The target is Imm33-like domain-containing protein, from Mycobacteriales, and the binder is a 63-residue minibinder.

Target sequence: MWYQREVADSVGLAAELDFPRYDQYAMTCERFASADTVLMHRYAHEEDQSGWYIGYPGDDHDHDEAQLHHAYLYELAVAKPAIIGFLALPPDCSVLVGGGAPLVVRHREPLPVREGSLLATMFGDDQTP

Starting binder sequence: MSKKTRLRKRIKQDILEALIVIAKQQGLSPEEAREKFKDYYDAIDADDEEFEEAVRRFKEFLQ

Predicted complex (target, then binder):
């Protein structure tokens, strides 16, 4: 909880935290667990849906609708702990994880990482966009 | 194109457009941005067509 709060604060969204429950579903793809990087996007959400899509960015046939499936958020978090910090970001956020310092976008605008923030400290090397 | 493919492609496009905005803020050409942000472009698995489409859409947005 504090980690998710600090990550959101790093991109100026601490006032808009939207904590999911660990037993809500997210949409994912077959190759999520094996991917070095993932794309995340949060849609408007309902009761048992977190609103998250979390998947492999690659363009192959394994990504068609027949292979899209739901998983509990706790299952995805165990498989890739790197996504945990971003799960409380509000709807219409997108995150690229694994390309270097995380890139966060909201409403199609990049959100800069604030100087002195948790994300700047964790990833504040020469890899920040 | 499947629903999953559309969702992923939309997200990739939004990320790619954001990288172009950042590159513009840094005074880089699209080609210079591709080199400087190579790890991000590789991570989203963007091909040349997707890159050129993002550039076109960004230019249209600014007009």
């Amino acid at each position: 909880m504090w980690y998710q709060r600090e990550v959101a604060d790093s991109v100026g969204l601490a006032a808009e935290l939207d904590f999911p429950r660990y037993d809500q579903y997210a949409m994912t793809c077959e190759r999520f667990a094996s991917a070095d990087t993932v794309l995340m996007h949060r849609y408007a959400h309902e009761e048992d849906q977190s609103g998250w899509y979390i998947g492999y960015p690659g363009d192959d046939h394994d990504h068609d609708e027949a292979q899209l499936h739901h998983a509990y958020l706790y299952e995805l978090a165990v498989a890739k702990p790197a996504i945990i910090g971003f799960l409380a970001l509000p709807p219409d956020c997108s995150v690229l994880v694994g390309g270097g310092a995380p890139l966060v976008v909201r409403h199609r605008e990049p959100l800069p990482v604030r100087e002195g923030s948790l994300l700047a400290t964790m990833f504040g090397d020469d890899q920040t966009p | 194109m499947s629903k999953k493919t559309r969702l992923r492609k939309r997200i990739k496009q939004d990320i790619l457009e954001a990288l172009i905005v950042i590159a513009k803020q840094q005074g880089l050409s699209p080609e210079e941005a591709r080199e400087k942000f190579k790890d991000y472009y590789d991570a989203i698995d963007a091909d040349d067509e997707e890159f050129e489409e993002a550039v076109r859409r960004f230019k249209e947005f600014l007009q």

Every structure and every outcome described here was computed, not measured: the effects are read from predicted models and judged at the binding interface.

The first candidate carried the change L7->I in the binder's helix 1. The starting model had no dependable placement on the target, so what L7 touched could not be read. The complex between the target and the L7->I variant was predicted to bind more tightly than the starting design, and I7 was carried forward. In its model, I7 lay against M27, Y43 and Y53 of the target. A plausible reason is that a greasy, branched side chain suits this largely hydrophobic patch, though without a reliable earlier pose the comparison with leucine stays loose.

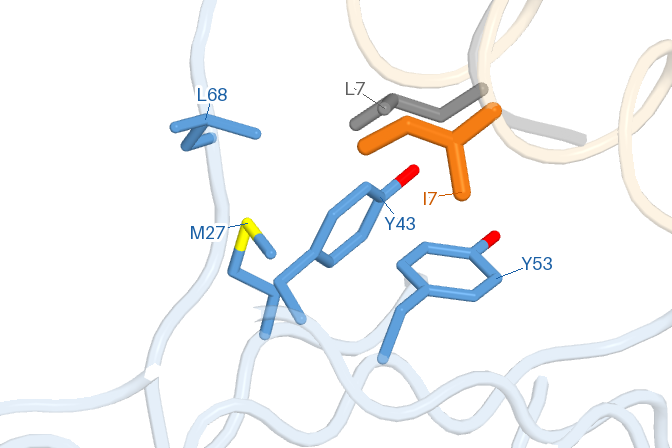
Close-up of L7->I, with the old side chain gray, the new one orange and target residues M27, Y43, Y53 and L68 blue. The close-ups each come from a single predicted structure, whose polar contacts are dashed; the text follows the consensus of the predictions, so the two can differ.

The next candidate made the change D45->E, in a loop of the binder. In the running best, D45 only grazed the target's G58. As a result of D45->E, affinity toward the target was predicted to be lost, by a wide margin, and D45 stayed. The model no longer settled on a reliable pose, so E45 has no contacts worth reading. The two side chains share a charge and differ by one carbon in length; the contacts don't explain so large a drop.

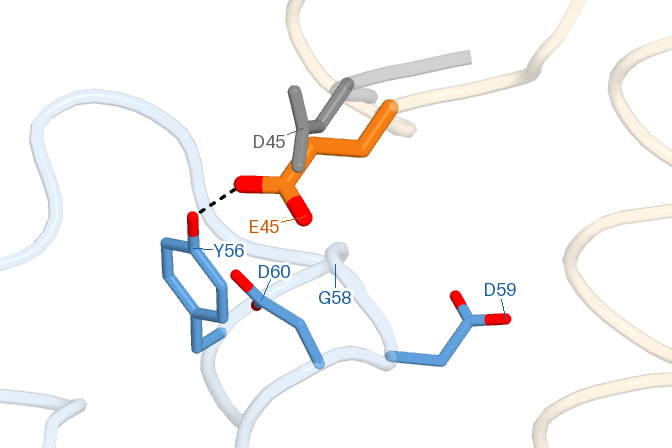
Close-up of D45->E, with target residues Y56, G58, D59 and D60.

K12->W came next, in helix 1. K12 had been resting on the target's P57, with its side chain hydrogen-bonded to that residue's backbone. Adding K12->W to the binder was predicted to make binding much weaker, and the lysine was kept. No trustworthy arrangement of the complex remained to show where W12 would go. Tryptophan is bulkier and uncharged, so it may have been unable to replace lysine's polar contact in the same space.

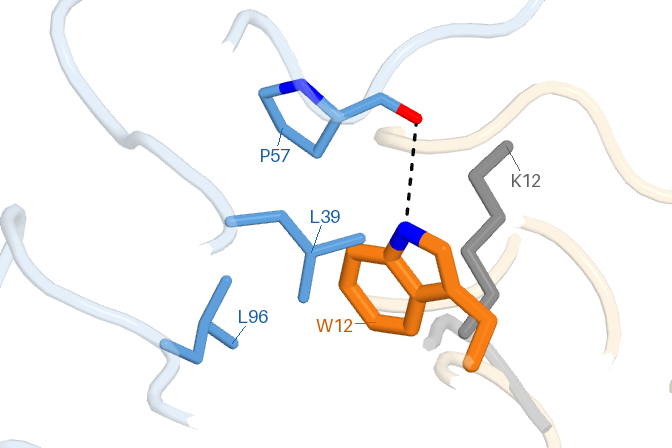
Close-up of K12->W, with target residues L39, P57 and L96.

The following candidate changed F37->S in helix 2, where F37 had been covering the target's P129. The predicted call on F37->S was a large reduction in binding, and the running best stood unchanged. The pose became unreliable, leaving no contacts to assign to S37. Serine is small and polar, so the likely cost was the aromatic surface that had sat against the proline.

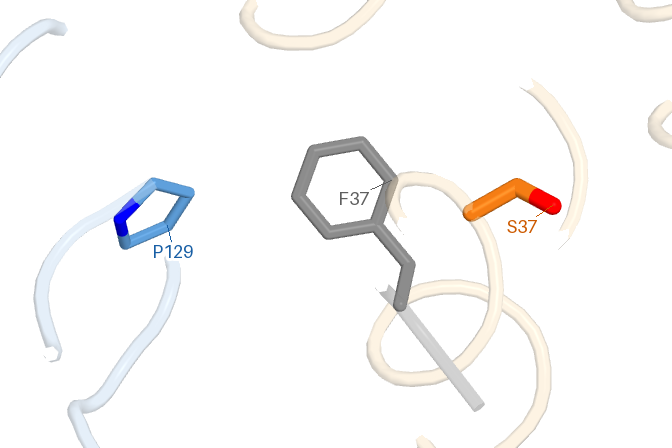
Close-up of F37->S, with the variant laid onto the earlier design's pose and target residue P129 drawn.

Four changes then arrived together: I7->L, K12->F, I15->Q and Y40->D. In the running best, I7 touched M27, Y43 and Y53; K12 held P57; I15 packed between L96 and L103; and Y40 lay against L96, A101 and P129, its side chain hydrogen-bonded to the backbone of A101. The complex between the target and this variant was predicted to bind less tightly than the running best, so none was kept. The binder took a different pose. L7 kept only M27, and F12 found no lasting contact. Q15 met L39 and hydrogen-bonded to H41 and the backbone of Y56, while D40 moved to G58. The new polar contacts apparently did not repay the lost hydrophobic ones, but the four effects cannot be separated.

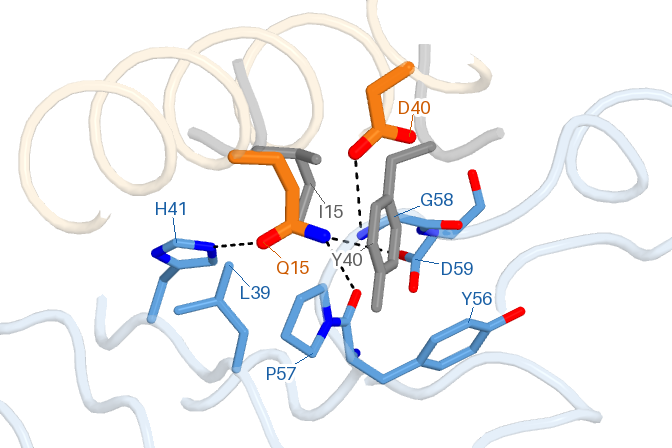
Close-up of I15->Q and Y40->D, with the old binder laid onto the new pose and target residues L39, H41, Y56, P57, G58 and D59.

D39->S was tested next, in helix 2. D39 had come only lightly near the target's G99. As a result of D39->S, affinity toward the target was predicted to be lost, and the aspartate remained. S39 made no steady contact. Elsewhere, R8 lost its salt bridge with D62 and its hydrogen bond to the backbone of G58, and K12 lost its hydrogen bond to the backbone of P57. Those losses fit the weaker prediction, but nothing at position 39 shows why they occurred.

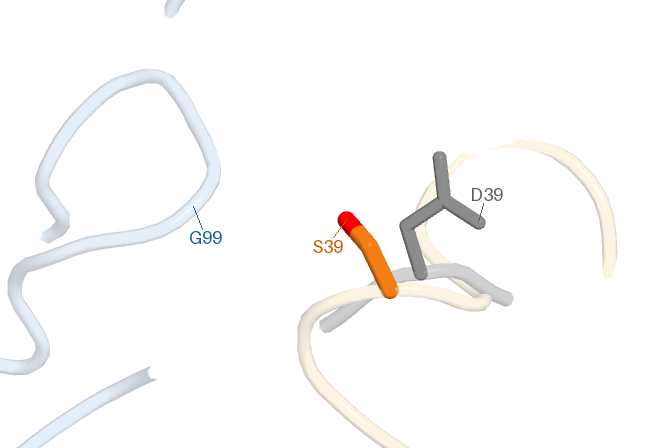
Close-up of D39->S, with target residue G99.

Another group of four followed: K4->E, K12->E, F37->I and D45->A. K4 had been lying along E65 and L68, K12 was bonded to P57, F37 covered P129, and D45 sat at the edge of G58. Adding these changes to the binder was predicted to make binding much weaker, and all four were set aside. No dependable pose was left from which to read new contacts. Two of the changes put negative charge where lysines had faced a target surface containing D59, D60 and D62, so repulsion may have contributed; the individual shares are unknown.

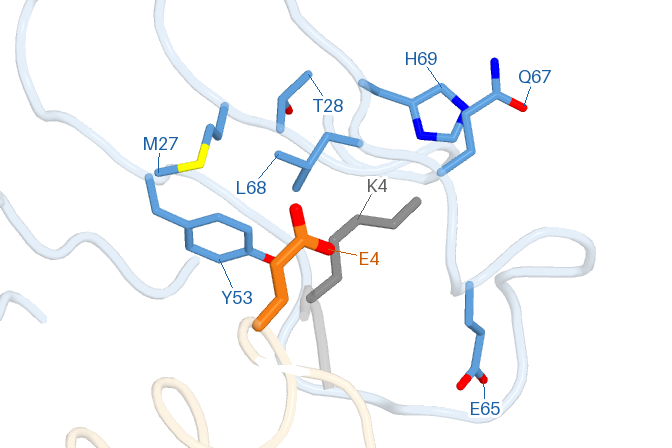
Close-up of K4->E, with the variant laid onto the earlier design's pose and target residues M27, T28, Y53, E65, Q67, L68 and H69.

The next candidate carried F61->R, near the end of helix 3. F61 had made no steady contact with the target. The predicted call on F61->R was enhanced binding, and R61 joined the running best. The arginine formed a salt bridge with E109 and a side-chain hydrogen bond to the backbone of R108. It also lay close to R108's like charge, a possible cost that the E109 pairing probably offset. Y40 gained L103, while K3 lost L68, I7 lost Y53 and R8 lost P57.

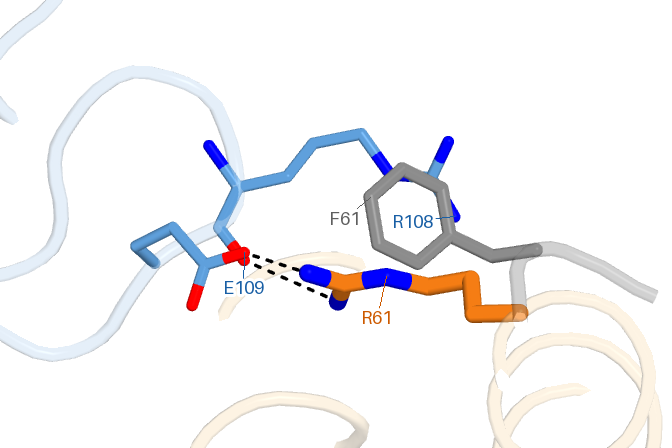
Close-up of F61->R, with the old binder laid onto the new pose and target residues R108 and E109.

Also in helix 3, R57->L was tried. R57 sat near the target's R108, two positive charges close together. The complex between the target and the R57->L variant was predicted to bind far less tightly than the running best, so R57 was retained. The model lost its reliable pose, and L57 could not be placed. Removing an apparent repulsion might have been expected to help; the contacts don't show why it did not.

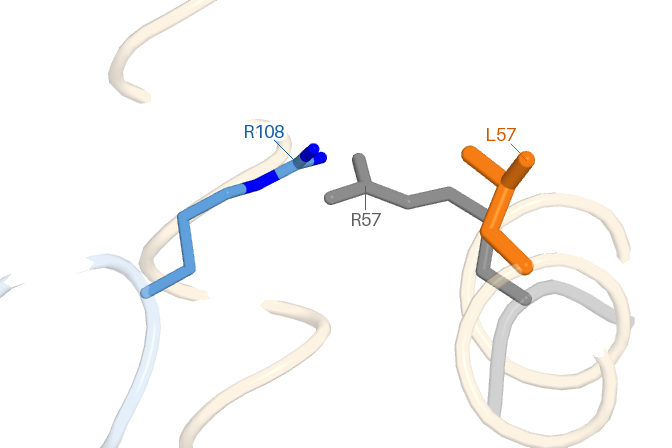
Close-up of R57->L, with target residue R108.

Attention moved to helix 1 with R8->Y. R8 had been lying against Y53 and hydrogen-bonding to it. As a result of R8->Y, affinity toward the target was predicted to be neither gained nor lost to any clear degree, and R8 stayed in the running best. Y8 covered Y53, G55, H63 and L68. Nearby, T5 gained a hydrogen bond to the backbone of H63, and K12 gained L39 and a bond to the backbone of P57. The broader aromatic contact may simply have balanced the loss of arginine's charge and hydrogen bond.

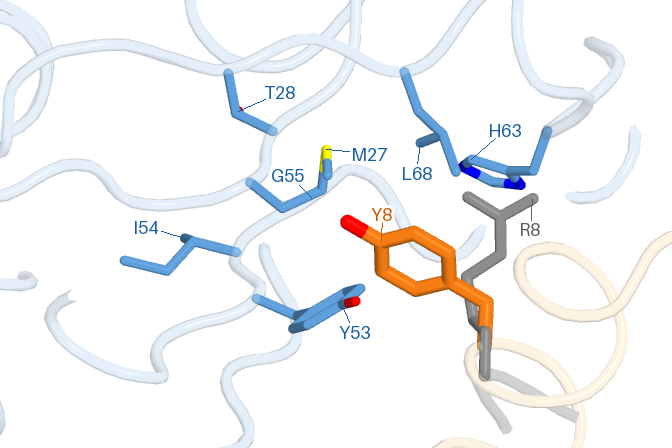
Close-up of R8->Y, with target residues M27, T28, Y53, I54, G55, H63 and L68.

The same position was then changed R8->V, again replacing the arginine that touched and hydrogen-bonded to Y53. Adding R8->V to the binder was predicted to make binding tighter, and V8 was carried forward. It nestled against Y53, P57, D59 and D60. K4 now reached D59, T5 reached D60, and I7 regained M27. A small hydrophobic side chain probably lets helix 1 sit well against this loop, with the neighboring contacts contributing too.

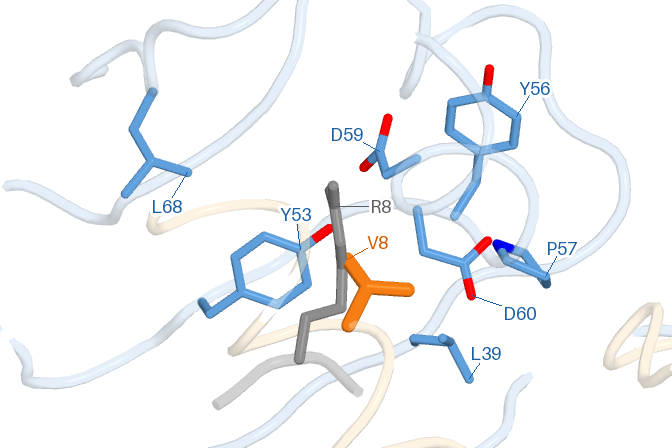
Close-up of R8->V, with target residues L39, Y53, Y56, P57, D59, D60 and L68.

The next candidate combined K12->T, I15->V, F37->V and Y40->N. K12 had been touching L39 and forming a salt bridge with D60; I15 lay on L96; F37 covered P129; and Y40 met A101 and P129, with a hydrogen bond to A101's backbone. The predicted call on the combination was a large reduction in binding, and the running best was unchanged. No reliable pose survived. The changes together removed a charge, two aromatic rings and some aliphatic bulk, which plausibly left too little to hold the interface, but no single one can be blamed.

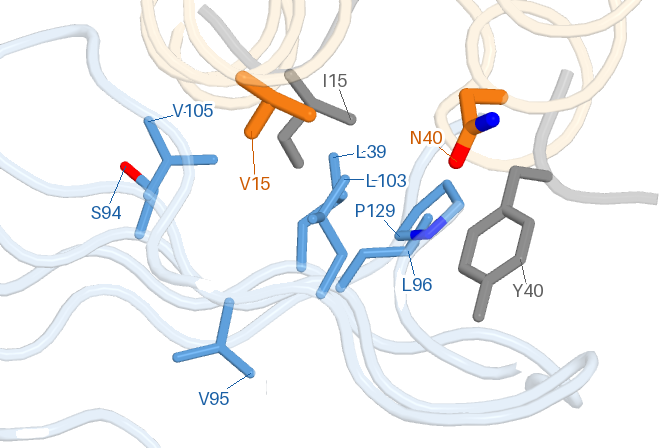
Close-up of I15->V and Y40->N, with the variant laid onto the earlier design's pose and target residues L39, S94, V95, L96, L103, V105 and P129.

F37->Y followed, at the helix 2 position where phenylalanine rested on P129. The complex between the target and the F37->Y variant was predicted to bind about as tightly as the running best, and F37 was kept. Y37 still covered P129. R10 picked up a salt bridge with D92, while K12 let go of L39. Keeping an aromatic ring on the proline probably preserved what mattered here.

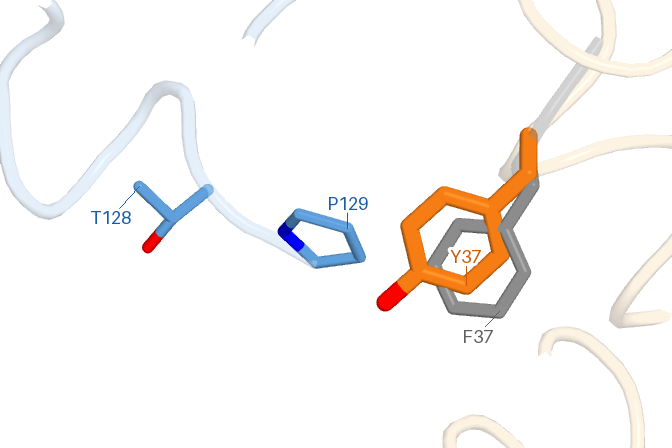
Close-up of F37->Y, with target residues T128 and P129.

The change R61->Y came next. R61 had paired with E109 and hydrogen-bonded to the backbone of R108. As a result of R61->Y, affinity toward the target was predicted to be lost, by a wide margin, and the arginine stayed. Y61 kept a hydrogen bond to E109 but no contact with R108, and K12 lost L39. Tyrosine has no positive charge to offer the glutamate, a likely part of the loss.

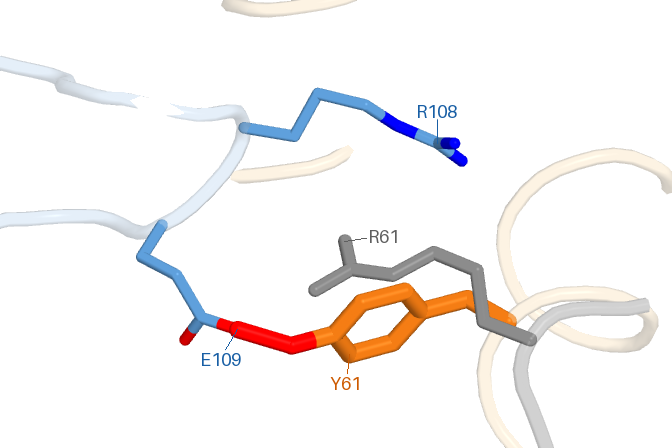
Close-up of R61->Y, with target residues R108 and E109.

E17->K then reversed a charge in helix 1, where E17 had formed a salt bridge with the target's R108. Adding E17->K to the binder was predicted to make binding much weaker, so E17 remained. K17 found E109 instead, and I15 gained L103, but R10 now sat near R108's like charge. K4 lost D59, T5 lost D60 and I7 lost M27. Giving up the pairing with R108 for added positive charge beside it probably hurt.

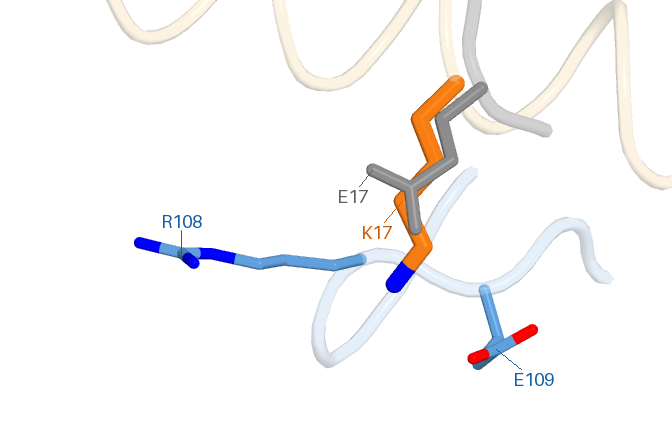
Close-up of E17->K, with target residues R108 and E109.

The next candidate joined I15->L, K24->H and Q25->R in helix 1 with I44->L in helix 2. I15 had touched L96, K24 and Q25 had no steady contacts, and I44 only brushed L39 and P57. The predicted call on the set was enhanced binding, and all four entered the running best. L15 reached L96, L103 and V105; L44 settled on L96; and R25 formed a salt bridge with E109. H24 still touched nothing steadily, and K12 lost L39. Better hydrophobic cover and the new charge pair both fit the gain, but their shares cannot be divided.

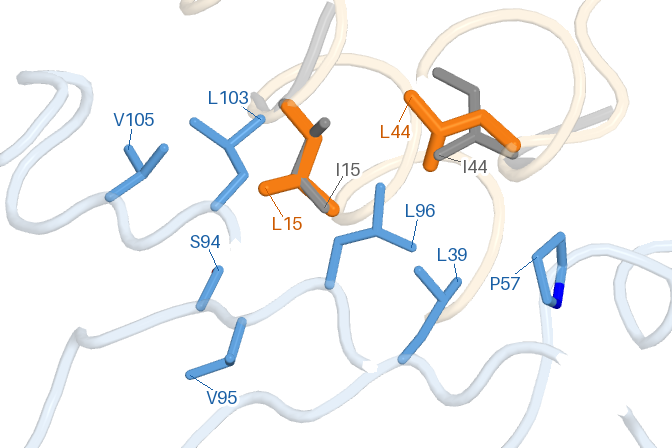
Close-up of I15->L and I44->L, with target residues L39, P57, S94, V95, L96, L103 and V105.

That last running best was the overall best, predicted to bind far better than the starting design. It carries L7->I, R8->V, I15->L, K24->H, Q25->R, I44->L and F61->R.

Final binder sequence: MSKKTRIVKRIKQDLLEALIVIAHRQGLSPEEAREKFKDYYDALDADDEEFEEAVRRFKERLQ

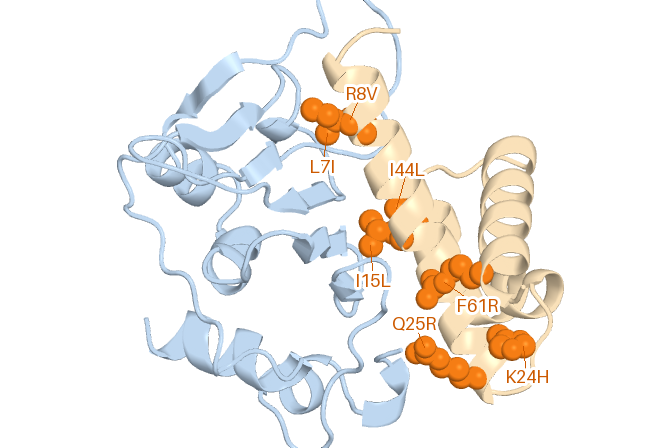
The whole final complex, with the target pale blue, the binder pale orange and the side chains that differ from the start shown as orange spheres.

The predictions favor a binder whose helix 1 presents hydrophobic side chains flanked by well-placed charges. Position 7 suits isoleucine, and position 8 suits valine, which did better than arginine or tyrosine against Y53 and the P57 to D60 loop. Position 15 seems to want a full-sized aliphatic side chain for L96, L103 and V105, although leucine there was tested only alongside other changes. I11, never varied, covers L39, H41 and Y53 in the final model.

Charge should complement the target's. K4, K9 and K12 pair with D59 or D60, E17 with R108, and R25 and R61 with E109. Acidic replacements facing the aspartates look risky, though they were tried only in a group. Every replacement of K12 accompanied a loss, but only tryptophan was tested there alone. At position 61, arginine was favored over both phenylalanine and tyrosine.

In helix 2, Y40 spans L96, A101, L103 and P129, and its polar replacements failed only in combinations. Position 37 favors an aromatic ring: tyrosine matched phenylalanine and serine did not, even though F37 shows no steady contact in the final model. L44 adds cover on L96. D39, D45 and R57 are best left alone, for reasons the contacts do not reveal.